Substitutions in a minibinder against a bacterial hypoxanthine phosphoribosyltransferase

A phenylalanine sits on a strand of the target, a bacterial hypoxanthine phosphoribosyltransferase, in a site where hydrophobic side chains mix with glutamates and arginines. An 85-residue minibinder meets this surface with its first and third helices. All structures and binding outcomes here are computed, not measured.

Target sequence: MEQDMRMMIEEEEIKRRVKELGKTIGEFYSGKNPLVVGVLKGAFIFIADLIREMEIPCEVDFIDVKYYGGKEPGMKVRIERDIKYPVEGRNVLLVDTVLDTGETLSFLVDHFKKLGASSVEVCVLLKKRKERRKEIKPKWVGFEIPDVFVVGYGLDENESYRNARSIFQV

Starting binder: MVKRSSGGGEWNEEDKDEFMDEVWALKEQVWDTDDLEEMEELLEEVEELIEEWKENNGDTDDNVYFLLKSMYRTAQRRYEKLKAQ

Predicted structure:
Amino acid sequence: MEQDMRMMIEEEEIKRRVKELGKTIGEFYSGKNPLVVGVLKGAFIFIADLIREMEIPCEVDFIDVKYYGGKEPGMKVRIERDIKYPVEGRNVLLVDTVLDTGETLSFLVDHFKKLGASSVEVCVLLKKRKERRKEIKPKWVGFEIPDVFVVGYGLDENESYRNARSIFQV
Amino acid sequence: MVKRSSGGGEWNEEDKDEFMDEVWALKEQVWDTDDLEEMEELLEEVEELIEEWKENNGDTDDNVYFLLKSMYRTAQRRYEKLKAQ
């Protein structure tokens, strides 16, 4: 019934790593005015913290996607709410909290390329160690972690725990 | 017990997976103990895992390395709290 939660990454360590990522990403995009796109809902805290550590001008938007159909990878990703900004000619940075199967992020990279983005890069806070059918290599990764279920820092189980300050294994 | 390779190159994915299993088992022990001496021993074990990773995977900017350092600092903070009791 109740969640058996074990600490994985403490709040202080999340803050430390996000600051490091922000600095590196900000240096990469200096003078480029990137369009930073958060993948809803899981990334809403991560992107909010990350962009404030980049310390460069950037524009922010969000995209909401959903799986339709069965449990099979790769075939049923659909955009529920696309971004409002024109993508043509933009340098797009996709931000998600966890890279699991890679289906959502692979789909979104293709989506923004088809819309004419000048570049599309990916940042994730957590990358699960697992074999993937879709090859995706985020340019920036916060931590590589085991293939376990995690909550906190925007990540949920049935909409619970998103507001936890640390990341927990369940 | 399967020994990880220690040749002139980086570990393959199987070696990394076995290493991560060991790291994860150690994490559980760090959180389960209230004994200062055990915690000191566990901190030494985490340090050894960090050095093993570095020796076999080179650059310290690896995403696994960041997880390991996070675990170490968290364990240090827990140790200091136990010691202060």

Each step alters the reference, the best design so far, and a substitution is carried forward only when that step improves on it.

Would N63V, in the binder's third helix, make binding worse or better? Worse, by prediction. Binder N63 rests against target V141, F143 and E144 and shares a backbone hydrogen bond with E144. Valine keeps the packing but loses that bond, perhaps because its branched side chain shifts the local backbone. Binder F66 also loses touch with target F143.

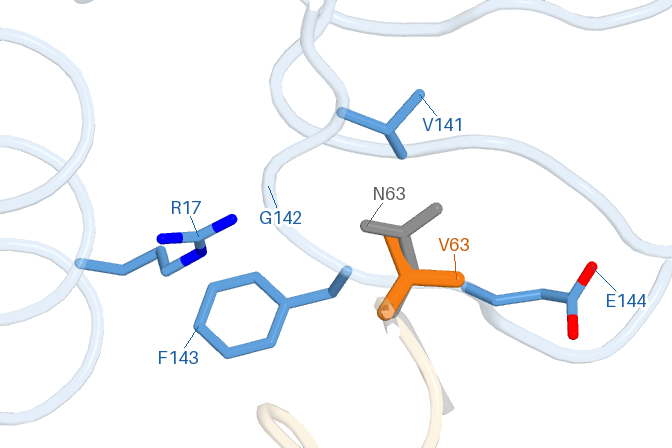
N63V near target V141, F143 and E144, with the old side chain gray, the new one orange and target residues blue. Throughout, dashed lines are the polar contacts of just the one model drawn; the text counts only contacts that most of the models share.

Does E13Q, in the binder's first helix, weaken or strengthen binding? It is predicted to weaken it. Binder E13 forms a salt bridge with target R129, on a loop. Glutamine has a similar shape without the charge, so the charge probably matters, although the variant cannot be placed reliably on the target.

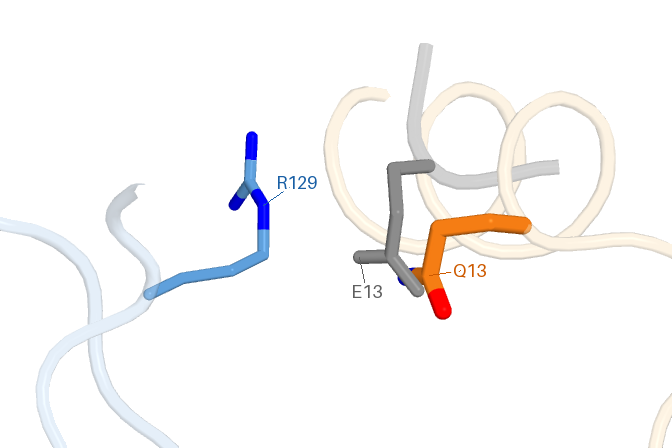
Binder E13Q beside target R129.

How is binding affected by W31N and T74H together? Negatively, in the model. Binder W31, in the first helix, lies against target M7, while binder T74, in the third, hydrogen bonds to target E10. The new contacts are uncertain, and either the smaller residue at 31 or the bulkier one at 74 could be responsible.

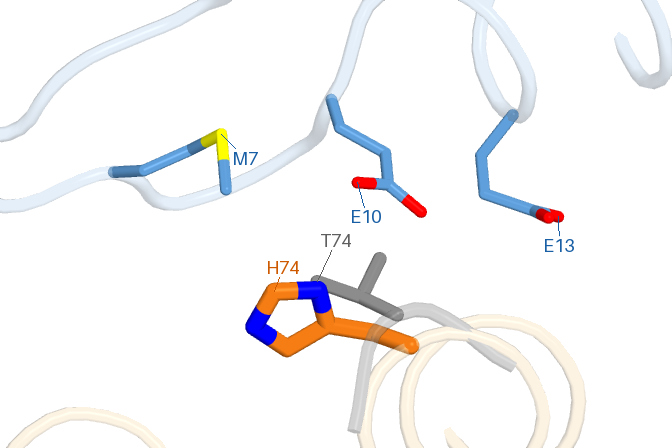
T74H with target M7, E10 and E13.

If D17L were the only difference from the reference, would binding stay the same? No, it is expected to decrease. Binder D17 supplies another salt bridge from the first helix to target R129. No dependable arrangement emerges for the variant, but leucine plausibly leaves that arginine short of a polar partner.

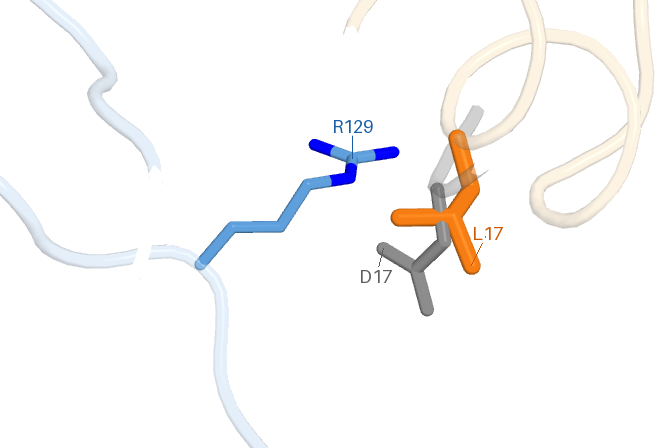
D17L beside target R129.

Would T74I alone make this a worse binder or a better one? A far worse one, as computed. Isoleucine lacks the hydroxyl with which threonine can bond to target E10. The variant's placement is unresolved, so it is only an inference that a larger, nonpolar group suits this acidic spot poorly.

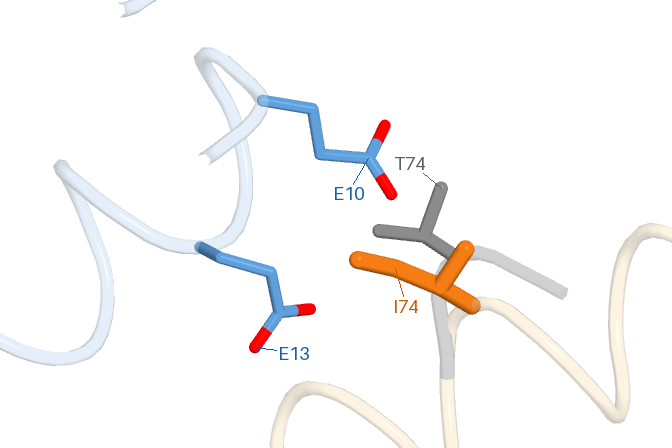
T74I near target E10 and E13.

Is binding weakened or strengthened by N63L? Weakened, according to the prediction. Leucine replaces the asparagine lying along target V141, F143 and E144, and the complex no longer has a trustworthy geometry. With both valine and leucine falling short, this position seems to prefer a polar side chain.

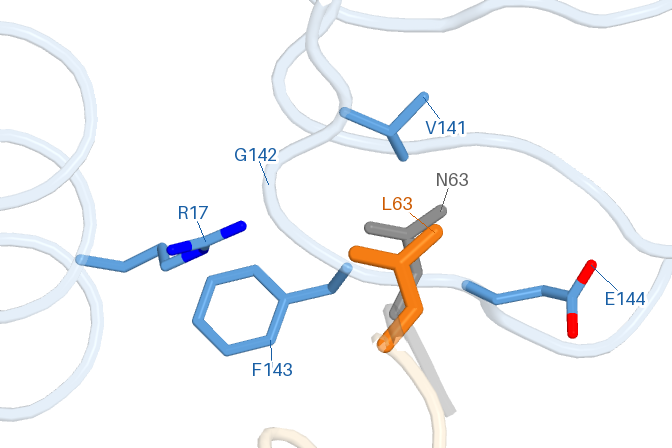
N63L near target V141, F143 and E144.

What does K16P do to binding? The modelled effect is negative. Binder K16 leans on target R129 from the first helix. Proline removes the long side chain and the backbone hydrogen bond donor, which may disturb the helix, though there is no reliable structure to confirm it.

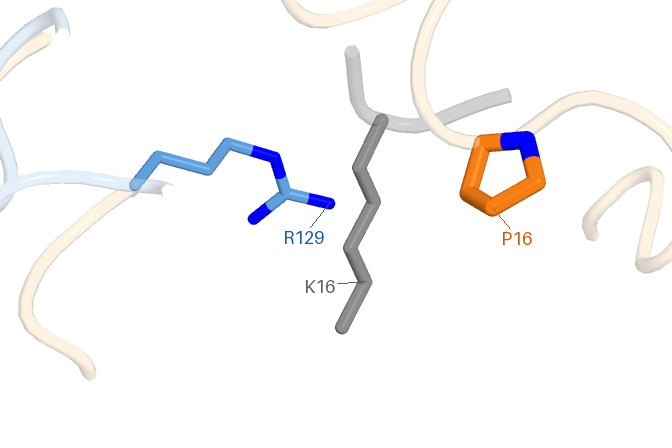
K16P beside target R129.

With R77P as the sole change, would binding hold steady? No, it is predicted to fall sharply. Binder R77, in the third helix, forms salt bridges with target E10, E12 and E13, while sitting near the like charge of target R16. The variant's contacts cannot be assigned. Both the lost bridges and a proline-distorted helix are possible causes.

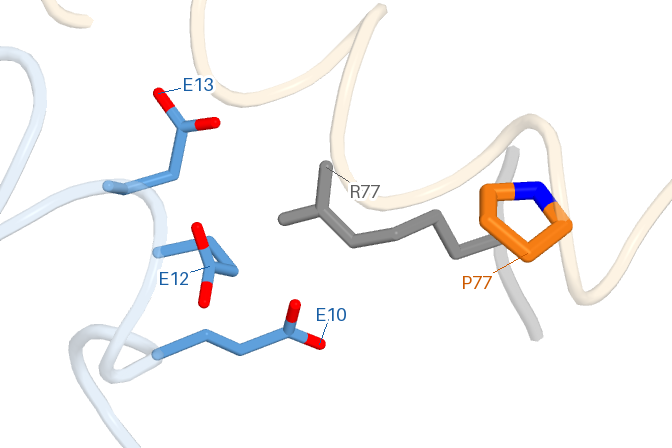
R77P with target E10, E12 and E13.

Would R77Q leave binding worse or better? Better, by prediction, and it joins the reference. Glutamine makes no lasting target contact, and the binder shifts. Binder K16 gains a salt bridge to target E144, binder M20 reaches target R129, and binder W24 meets target I9, while a few other contacts lapse. Relief of repulsion from target R16 may help. Since the arginine's bridges are dispensable, the proline probably does its harm through the backbone.

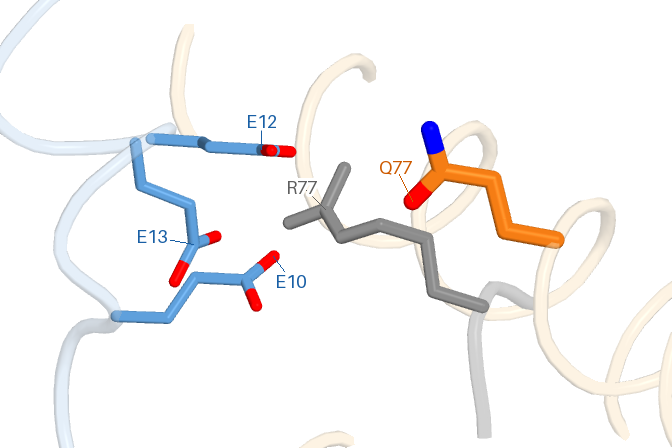
R77Q with target E10, E12 and E13.

Does M20L weaken binding or strengthen it? Computed binding strengthens, so leucine is kept. Both side chains rest against target R129 from the first helix, and binder N63 loses its hydrogen bond to the backbone of target E144. These contacts do not explain the gain, though the less flexible leucine may be easier to hold in place.

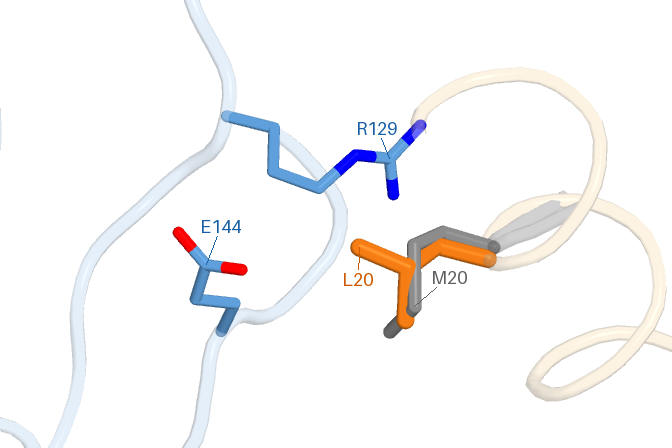
M20L near target R129 and E144.

How does binding respond to D62M with F66R? Very negatively, in the model. Binder D62, in a loop, only grazes target R17, whereas binder F66, in the third helix, nestles against target R16, R17 and F143. An arginine there could be repelled by the target's arginines, but the variant has no credible placement and neither substitution is tested alone.

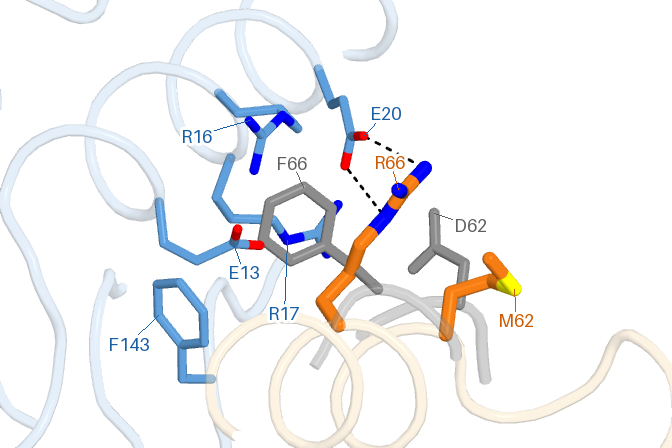
F66R and D62M with target R16, R17, E20 and F143.

If only E28M and S70T separated a design from the reference, would binding be unchanged? No, predicted binding decreases. At binder position 28, in the first helix, methionine touches target R6 and M8 but gives up the salt bridge to R6. At position 70, in the third, threonine stays against target E13 but loses serine's hydrogen bonds to target E13 and R16. Either loss could account for the decline.

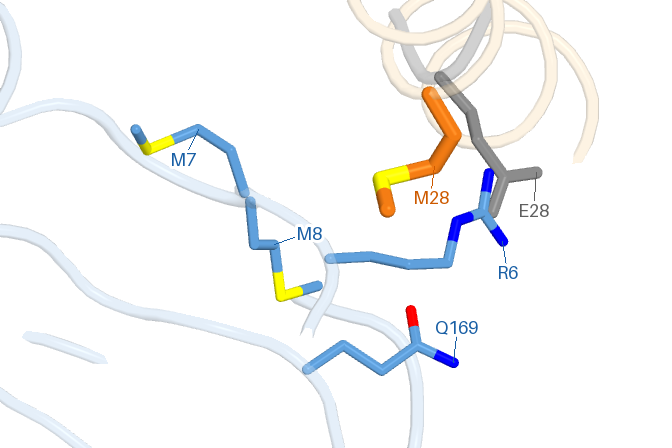
E28M near target R6, M7, M8 and Q169.

Would the binder do worse or better with M71T? It is expected to bind better, and the reference takes on the threonine. Old and new residues alike only brush target E13 from the third helix. Binder N63, however, regains its bond to the backbone of target E144 and adds one to the side chain, while binder K27 and L67 lose contacts with target M8 and F143, respectively. The benefit is probably indirect, perhaps from a resettling of the helix.

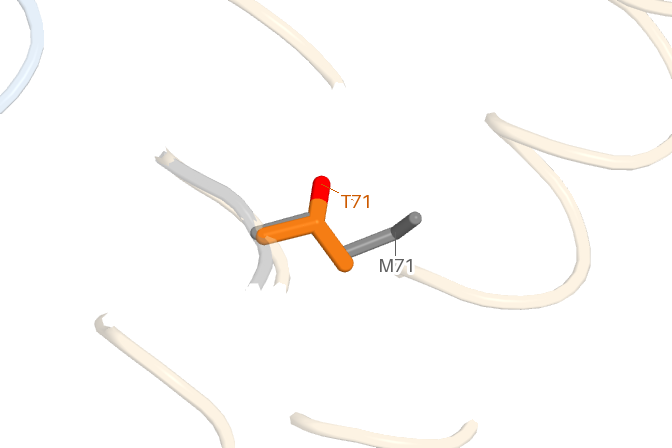
M71T, with no target residue close enough to be drawn.

Does K27V loosen or tighten binding? It loosens it greatly, by prediction. In the reference, binder K27 reaches from the first helix to form a salt bridge with target E13. Valine is short, uncharged and less suited to a helix. Any of these could matter, as the variant's position on the target is uncertain.

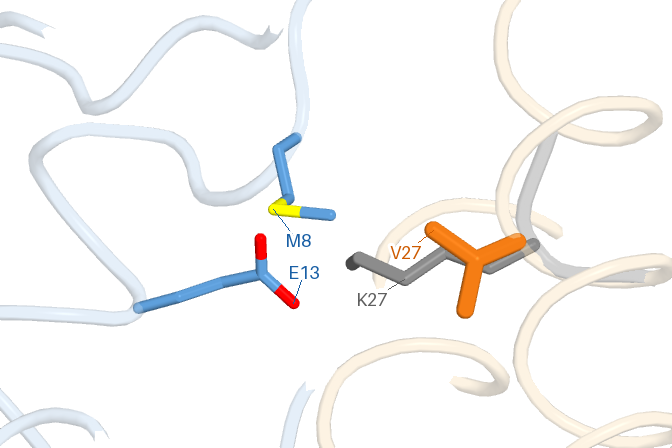
K27V laid onto the earlier design's pose, with target M8 and E13.

How is binding affected by K16R together with W31F? Positively, as modelled, and both are carried forward. Arginine at binder position 16 keeps the salt bridge to target E144. Phenylalanine at 31 keeps contact with target M7 and E10 and adds M8. Meanwhile, target R129 loses touch with binder L20, and its salt bridge to binder D17 becomes simple packing. The smaller ring may fit better, but the gain cannot be assigned to either substitution.

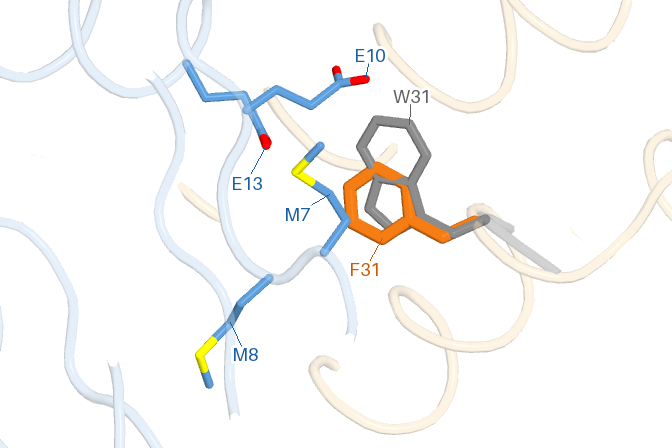
W31F with target M7, M8, E10 and E13.

Were D17S the only change, would binding remain the same? Yes, it is predicted to be about the same, and the reference keeps aspartate. Binder D17 now merely rests against target R129, and serine offers a hydrogen bond instead. Given the earlier loss with leucine, a small polar residue may suffice, although the two steps start from different references.

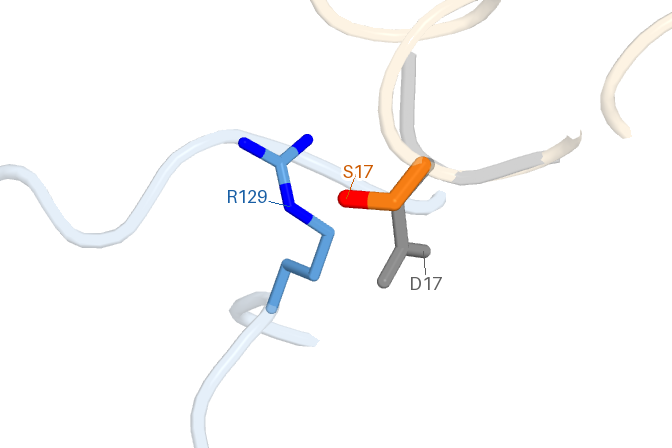
D17S beside target R129.

Would W24F make binding worse or better? Far worse, in the prediction. Binder W24, in the first helix, lies across target M8, I9, I145 and P146 and hydrogen bonds to the backbone of target E144. Phenylalanine touches target E144, I145 and P146 but loses M8, I9 and the bond, and binder K27 loses its bridge to target E13. Tryptophan's breadth and ring NH both appear useful, and new contacts from binder R73 and Q77 do not compensate.

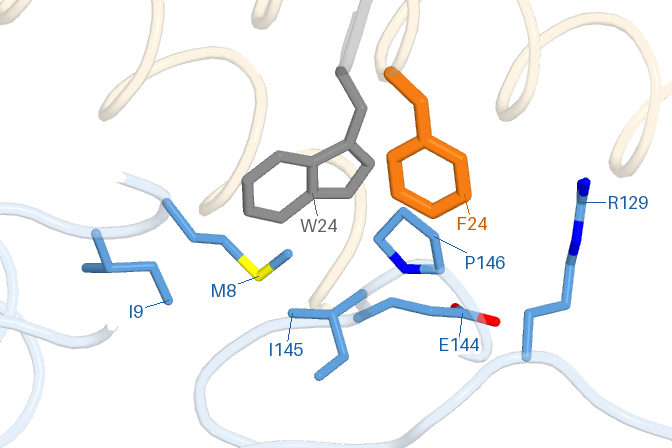
W24F among target M8, I9, E144, I145 and P146.

The best design carries K16R, M20L, W31F, M71T and R77Q. It is predicted to bind far better than the start, and its interface is modelled with confidence.

Final binder: MVKRSSGGGEWNEEDRDEFLDEVWALKEQVFDTDDLEEMEELLEEVEELIEEWKENNGDTDDNVYFLLKSTYRTAQQRYEKLKAQ

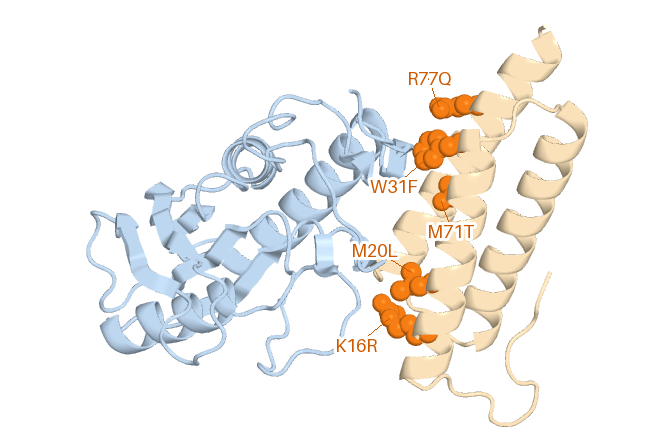
The final complex, with the target pale blue, the binder pale orange and side chains that differ from the start as orange spheres.

On the binder's first helix, the predictions favor tryptophan at 24, spanning the target's hydrophobic patch, and lysine at 27, paired with target E13. Leucine suits position 20. Arginine at 16, facing target E144, and phenylalanine at 31, over target M7 and M8, are favored as a pair. Acidic residues suit the approach to target R129 and R6, which pair with binder D21 and D32 in the final model. Glutamate is preferred to glutamine at binder position 13, while 17 accepts aspartate or serine.

On the third helix, the predictions favor asparagine at 63 beside target E144, threonine at 71 and 74, and neutral glutamine at 77. Binder F66 covers target F143 and nearby arginines, and binder S70 bonds to target E13 and R16, though neither is varied alone. The predictions discourage proline in either helix and the hydrophobic replacements tried at binder positions 17, 27, 63 and 74.